The target is a DUF1798 family protein from Pontibacillus.

Target sequence: MNGLESTVQQLSLEMKEQVDTLYDRFFSQEGKPEVNDRTFFTYMKEETNPIFDLNNRWAGAVEEFLAAYPGGPVYPPQIKNTKENMELVILHSYYIDVPKKRYMELYQSIHYVVNQVLDKYVEVQGSNQ

Starting minibinder sequence: SPDEELMEELRDMEENPEDVTEEDIAEFARSLRYSDLSSKTQKDAFLSFFDLLDELDEIRAKQ

Structure prediction before any mutation:
């Protein structure tokens, strides 16, 4: 069993779960804090650090995976863009205002690319049979 | 531009963290939340703001 391939699958599934959790937070009725609440920034940093860490690990693992199995249909520039979109979705889910339409574009783009990575993983596994 | 103004405010606070007041922090946080900033500026400014808040906490803890 290739440890890199298993890591790509696991982290990709975790990315989908986390972006859905962030989506639920963004569309919940919970209010955002007052801008002068230092306690909220401590809370936000503690809550989002593991999500930023997951995003970094996902992007690194997928870039390594795509270098090992080149030829598309998903390519490294899409991974870099998805990493940036996830960073924005984290910030928009916790603090920074954004129109709902823009949030949905980021959310849908993340799922699209992560699903392409998972499809490539399945293709690579099928070729190893 | 709003991006340039916000980054200049952040830089001023980073250069003189011992002079940063709670009002300065609140004003900057308001600019981050409500300004029409580019995506790159939103990300860069907010991550640097986290680092600034940590630095301020360390400075004040040594009082």
């Amino acid at each position: 069993m290739n440890g890199l391939e298993s890591t790509v699958q696991q982290l990709s599934l975790e990315m989908k779960e986390q972006v859905d959790t962030l989506y639920d937070r963004f569309f919940s009725q919970e209010g955002k804090p007052e801008v002068n609440d230092r306690t909220f920034f401590t809370y936000m940093k503690e809550e989002t650090n593991p999500i930023f860490d997951l995003n970094n690990r996902w992007a690194g693992a997928v870039e390594e995976f795509l270098a090992a199995y080149p030829g598309g249909p998903v390519y490294p520039p899409q991974i870099k863009n998805t990493k940036e979109n996830m960073e924005l979705v984290i910030l928009h889910s916790y603090y920074i205002d954004v129109p709902k339409k823009r949030y949905m574009e980021l959310y849908q783009s993340i799922h699209y690319v992560v699903n392409q990575v998972l499809d490539k993983y399945v293709e690579v596994q099928g070729s190893n049979q | 531009s709003p991006d340039e103004e916000l980054m200049e405010e952040l830089r001023d606070m980073e250069e003189n963290p011992e002079d940063v007041t709670e009002e300065d922090i609140a004003e900057f946080a308001r600019s981050l939340r409500y300004s029409d900033l580019s995506s790159k500026t939103q990300k860069d400014a907010f991550l640097s703001f986290f680092d600034l808040l940590d630095e301020l906490d360390e400075i004040r803890a040594k009082q």

All structures and outcomes described here are computed predictions rather than measurements, and real binding may differ.

The binder replacements Arg30Asp/Lys43Arg seem to diminish predicted affinity. In helix 2, Arg30 rests against target Val35, whereas Asp30 hydrogen-bonds to target Asn36. In helix 3, Arg43 keeps the lysine's salt bridge to target Glu87, adds one to Glu84 and reaches Leu88 and Leu91. These apparent gains do not explain the decline. The starting design remains the reference, meaning the best design so far, on which each variant is built and against which it is judged.

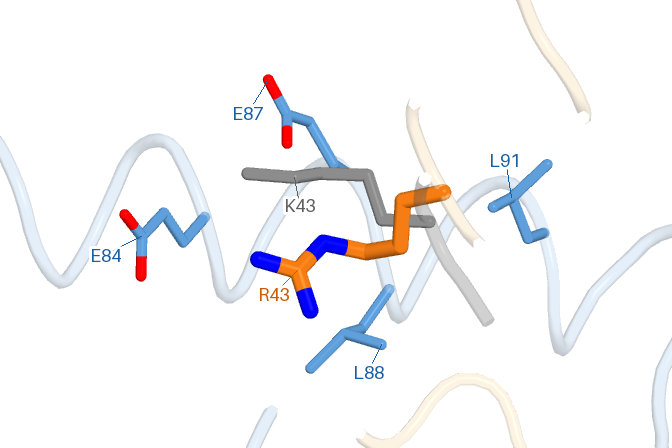
Lys43Arg is shown with the old side chain in gray, the new one in orange, and target Glu84, Glu87, Leu88 and Leu91 in blue. Only one of the repeated predictions is pictured each time, with dashes for its possible hydrogen bonds; some don't hold up in repeat predictions, and the text doesn't count them.

With Arg30Leu/Leu32Ile/Phe46Tyr/Leu53Asp, the binder is predicted to bind less readily. Phe46, in helix 3, lies among target Phe41, Met44, Leu91, Tyr95 and Ile96, of which tyrosine retains only Leu91 and Tyr95. Asp53 trades the leucine's packing against target Arg38 and Phe41 for a salt bridge to Lys45. Adding polar groups to a hydrophobic patch may be the cost, although no replacement is isolated.

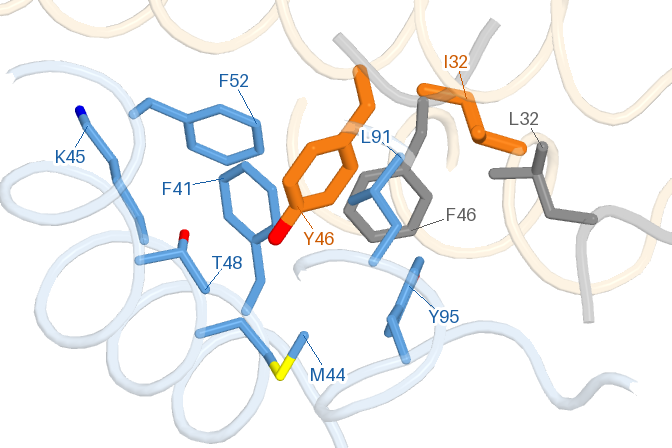
Phe46Tyr and Leu32Ile are shown with target residues including Phe41, Met44, Leu91 and Tyr95.

In the event of Arg30Glu/Arg33Phe/Gln42Tyr/Leu53Phe, affinity is expected to decrease sharply. In the reference, binder Arg33 hydrogen-bonds to the target backbone at Pro33 and Tyr95, and binder Gln42 lies against target Ile96. The variant cannot be placed reliably on the target, so its contacts are unknown.

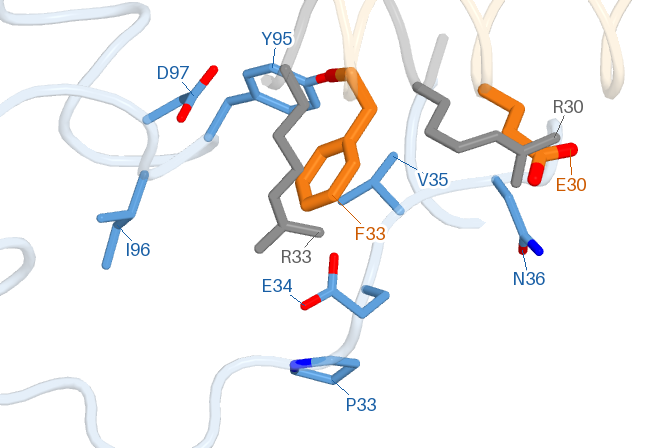
Arg33Phe and Arg30Glu are shown with target Pro33 to Asn36 and Tyr95 to Asp97.

The Leu32Pro/Lys43Thr/Phe46Ala/Phe49Ala variant's modelled binding falls far below that of the reference, and no dependable complex emerges. The alanines remove rings that meet target Phe41, threonine cannot form the salt bridge to target Glu87, and proline may disrupt helix 2. Any of these could contribute.

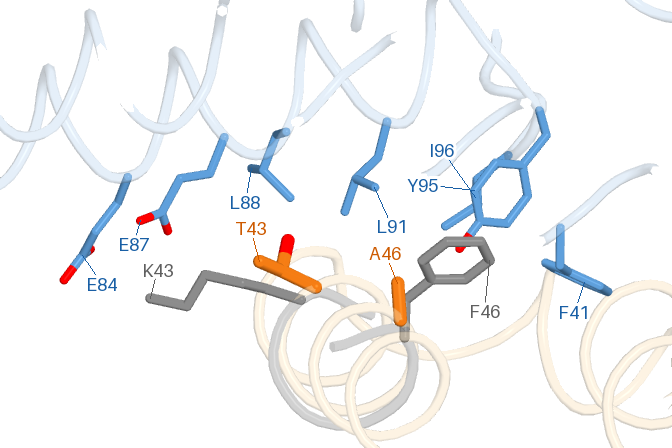
Phe46Ala and Lys43Thr are shown with target residues including Phe41, Glu87, Leu91 and Tyr95.

Glu22His/Arg30Ala/Ser39Asn/Arg60Lys makes predicted binding weaker. Asn39 touches target Leu88 as serine does, Ala30 gives up target Val35, and Lys60 no longer holds a positive charge near target Arg38. That target arginine, however, loses its salt bridge to binder Glu22 and its packing with binder Ile25, which may outweigh any relief from repulsion.

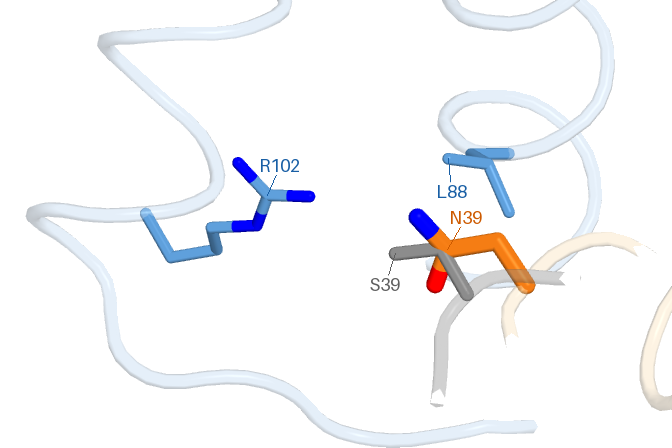
Ser39Asn is shown with target Leu88 and Arg102.

Carrying Phe46Lys, the modelled complex appears far less stable than the reference, and the binder's placement becomes uncertain. This lone replacement suggests that the largely nonpolar surface around target Met44, Leu91 and Tyr95 accepts a flexible, charged side chain poorly in place of a ring.

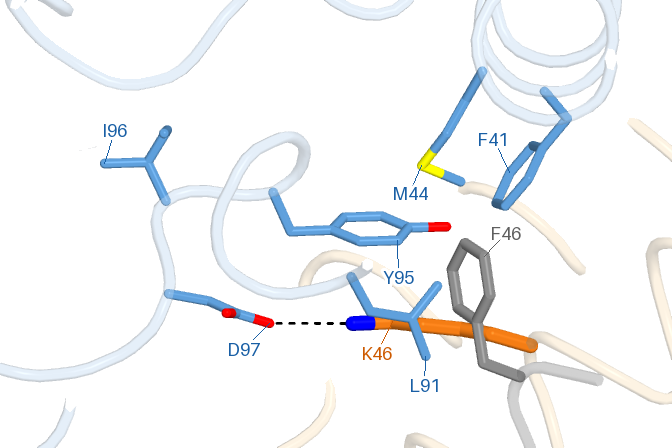
Phe46Lys is shown with target Phe41, Met44, Leu91 and Tyr95 to Asp97.

Leu32Ile seems to leave predicted affinity intact. Leucine at this helix 2 position only grazes target Ile96, while isoleucine settles against it. The closer contact brings no evident advantage, and the reference keeps leucine.

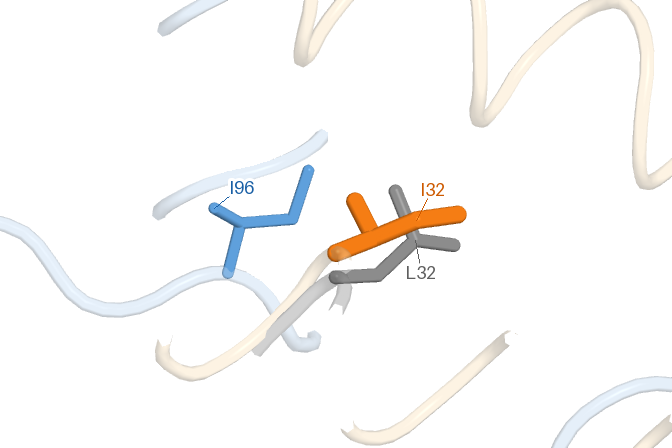
Leu32Ile is shown with target Ile96.

With Arg33Phe alone, the binder is expected to bind less readily. The ring still meets target Tyr95, but the hydrogen bonds to the target backbone and the contact with target Lys32 disappear. Binder Ala26, Ala29 and Arg30 also lose contacts, suggesting that the arginine's hydrogen-bond donors help seat helix 2 against the target's loops.

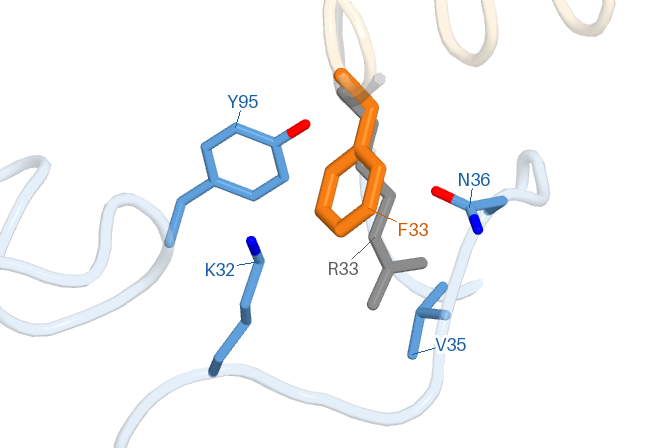
Arg33Phe is shown with target Lys32, Val35, Asn36 and Tyr95, with the old binder laid onto the new pose.

With Leu47Lys, predicted affinity increases. Leu47, in helix 3, only brushes target Phe52, the lysine finds no consistent partner, and binder Ile25 loses its packing against target Arg38. The contacts therefore do not explain the gain, although lysine may suit an exposed position better. This variant becomes the reference.

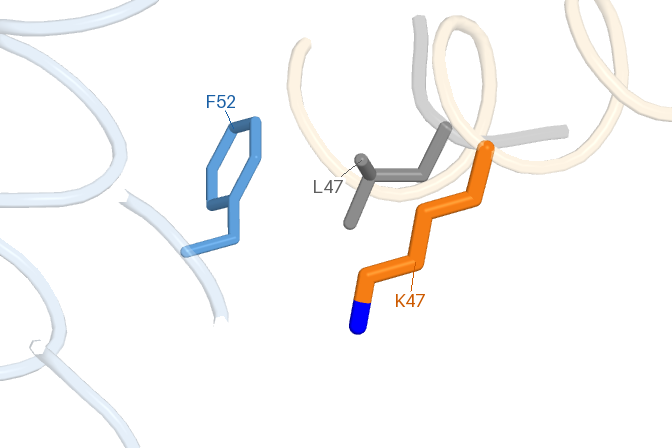
Leu47Lys is shown with target Phe52.

The Ala26Asn/Arg30Lys/Arg33Phe/Ser39Trp variant greatly underperforms the reference in computed binding. Trp39 extends beyond the serine's partner, target Leu88, to His92, Ile96 and Val98. Asn26 hydrogen-bonds to the backbone of target Arg38, Lys30 meets target Asn36, and Phe33 reaches target Phe40 and Phe41. These additions may fail to repay the loss of Arg33's polar bonds, including its salt bridge to target Asp97 in this reference.

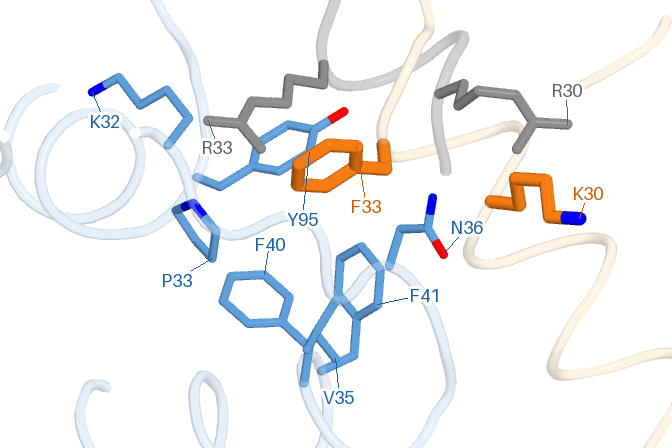
Arg33Phe and Arg30Lys are shown with target residues including Asn36, Phe40, Phe41 and Tyr95.

Ala29Gly/Arg30Ala/Asp36Ile/Leu37Pro makes predicted binding stronger. Gly29 gives up the alanine's contact with target Phe41 but keeps its backbone hydrogen bond to target Tyr95. Position 30 remains marginal, and binder loop positions 36 and 37 stay clear of the target. Although binder Ala26 and Arg33 shed some contacts, Glu22 now packs against target Arg38, and binder Ile25 against target Arg38 and Phe41. Smaller side chains may let helix 2 settle differently, or proline may stiffen the loop. The effects cannot be separated, and all four replacements enter the reference.

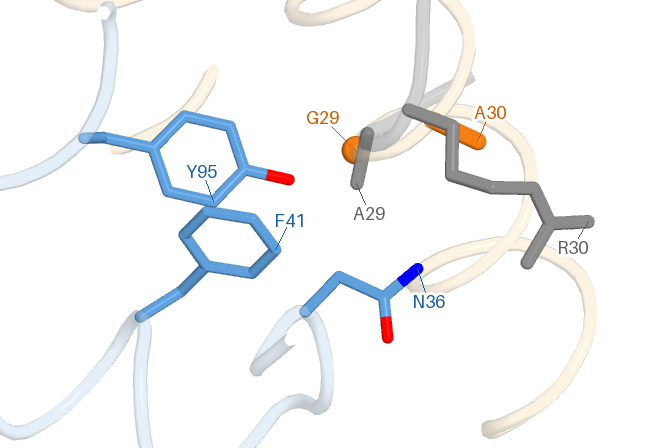
Ala29Gly and Arg30Ala are shown with target Asn36, Phe41 and Tyr95.

Carrying Glu22Lys/Tyr34Glu/Ser39Gly/Leu56Val, the complex is predicted to be much less stable than the reference, and its geometry is unreliable. Binder Glu22 and Leu56 both contact target Arg38 in the reference, so reversing the charge of one and shortening the other may be harmful. Glycine also removes the side chain beside target Leu88 and could loosen helix 3.

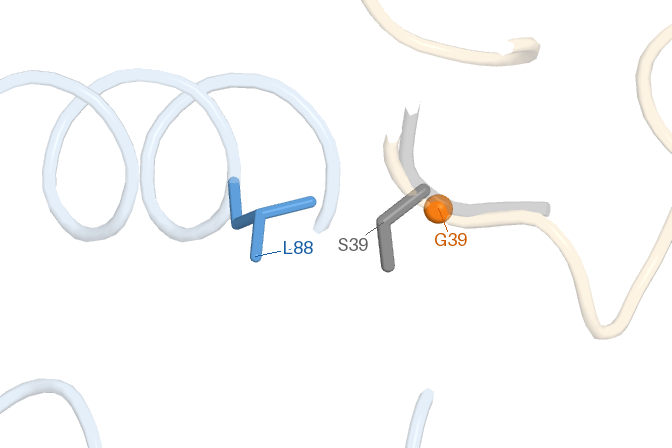
Ser39Gly is shown with target Leu88.

Lys43Val/Asp57Glu seems to enhance modelled affinity. Val43 lies against target Glu87 and Leu91, and the salt bridge to Glu87 passes from binder Lys43 to the previously introduced Lys47. Glu57 keeps the aspartate's salt bridge to target Lys45 but not that to Arg38, while binder Arg33 regains its hydrogen bond to the backbone of target Tyr95. Dividing packing and charge pairing between positions 43 and 47 may help, though neither replacement is tested alone. Both pass into the reference.

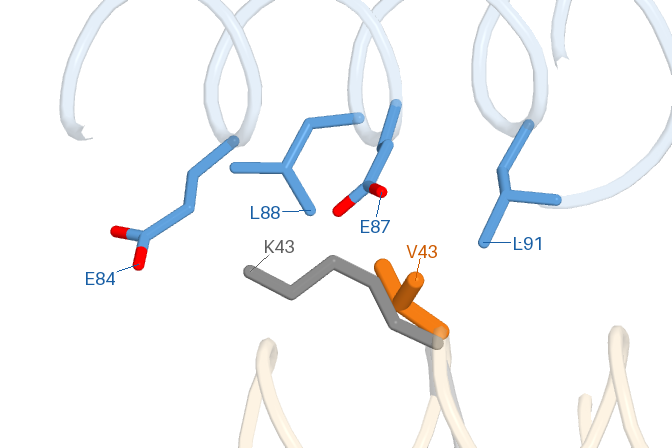
Lys43Val is shown with target Glu84, Glu87, Leu88 and Leu91.

With Ser38Gln, the binder is predicted to bind far less readily. This loop serine has no lasting contact with the target, whereas glutamine reaches target His92, and binder Ala26 loses its backbone hydrogen bond to target Asn36. Such small changes hardly explain the size of the loss. One possibility is that serine caps the start of helix 3, a role glutamine fills poorly.

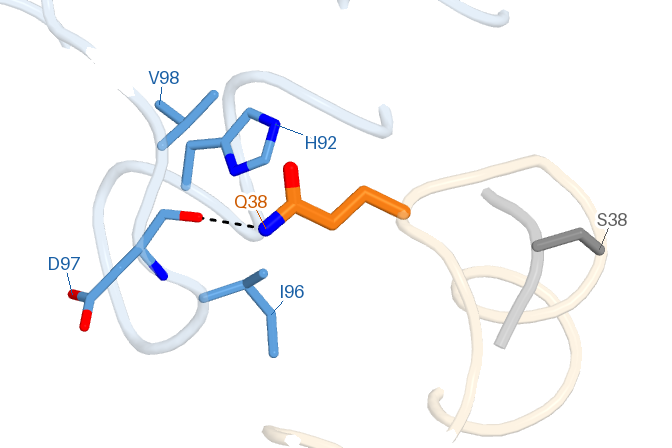
Ser38Gln is shown with target His92, Ile96, Asp97 and Val98, with the old binder laid onto the new pose.

In the event of Asp54Glu, affinity is expected to decrease greatly. Asp54, in helix 3, both packs against target Lys45 and pairs with its charge, while glutamate keeps only the salt bridge. The longer side chain may fit less snugly, but the contacts leave so large an effect mostly unexplained.

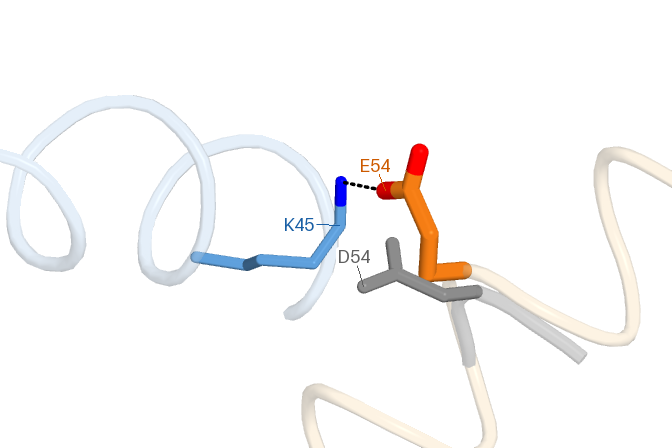
Asp54Glu is shown with target Lys45.

The Phe46Leu variant underperforms the reference in predicted binding. Leucine keeps target Met44 and picks up Phe41, but no longer reaches Leu91, Tyr95 or Ile96, and binder Ser39 leaves target Leu88. Hydrophobicity alone appears insufficient without the breadth of the ring.

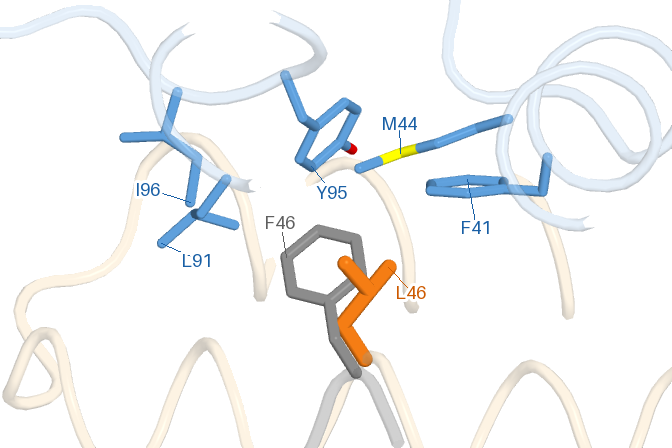
Phe46Leu is shown with target Phe41, Met44, Leu91, Tyr95 and Ile96.

Ala26Asn/Phe46Val makes computed binding weaker. Asn26 exchanges a hydrogen bond with target Asn36 for one to the backbone of Asp37, while Val46 only skims target Met44 and Leu91. An underfilled patch would agree with the leucine result, although Asn26 may also play a part. The reference is unchanged.

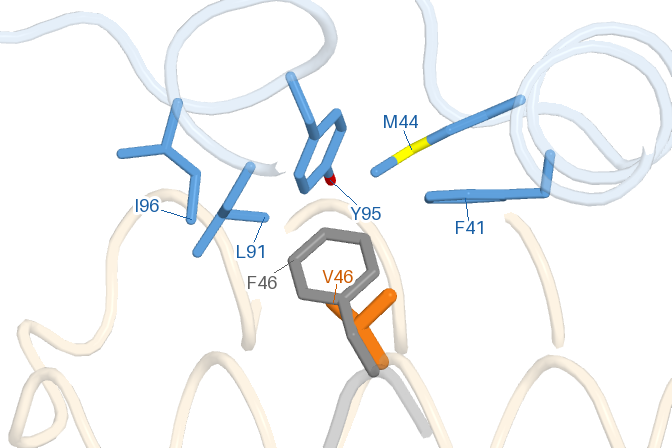
Phe46Val is shown with target Phe41, Met44, Leu91, Tyr95 and Ile96.

The best design overall carries Ala29Gly/Arg30Ala/Asp36Ile/Leu37Pro/Lys43Val/Leu47Lys/Asp57Glu. It is predicted to bind far better than the starting design, through a confidently modelled interface.

Final sequence: SPDEELMEELRDMEENPEDVTEEDIAEFGASLRYSIPSSKTQVDAFKSFFDLLDELEEIRAKQ

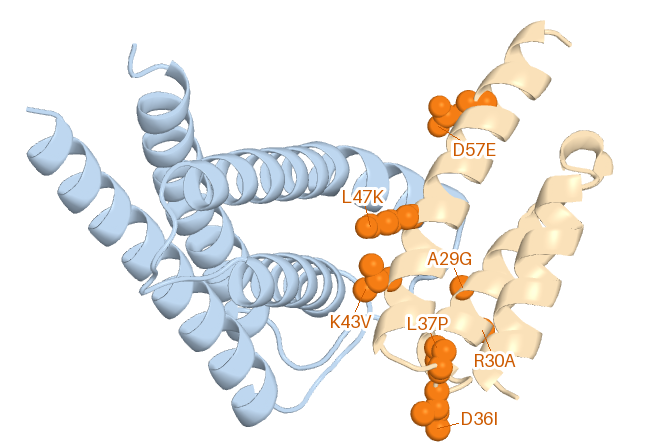
The whole final complex is shown with the target in pale blue, the binder in pale orange, and the side chains that differ from the start as orange spheres.

Against this target, the predictions favor a hydrophobic face on helix 3 centred on Phe46, which spans target Met44, Leu91, Tyr95 and Ile96. Binder Phe49, Phe50 and Leu53 extend that face over target Phe41 and Met44, although none is tested alone. Complementary charges border it, with binder Glu22 facing target Arg38, binder Asp54 and Glu57 facing target Lys45, and binder Lys47, beside a compact Val43, facing target Glu87. On helix 2, the predictions favor Arg33 for hydrogen bonding to the target backbone, and small residues at 29 and 30 when accompanied by Ile36 and Pro37 in the binder's loop.

The predictions disfavor a smaller or charged side chain at binder position 46, phenylalanine at 33, and even the modest lengthening of Asp54 to glutamate or Ser38 to glutamine. They also give no reason to pursue extra contacts for their own sake, particularly at the expense of the central ring or the hydrogen bonds of Arg33.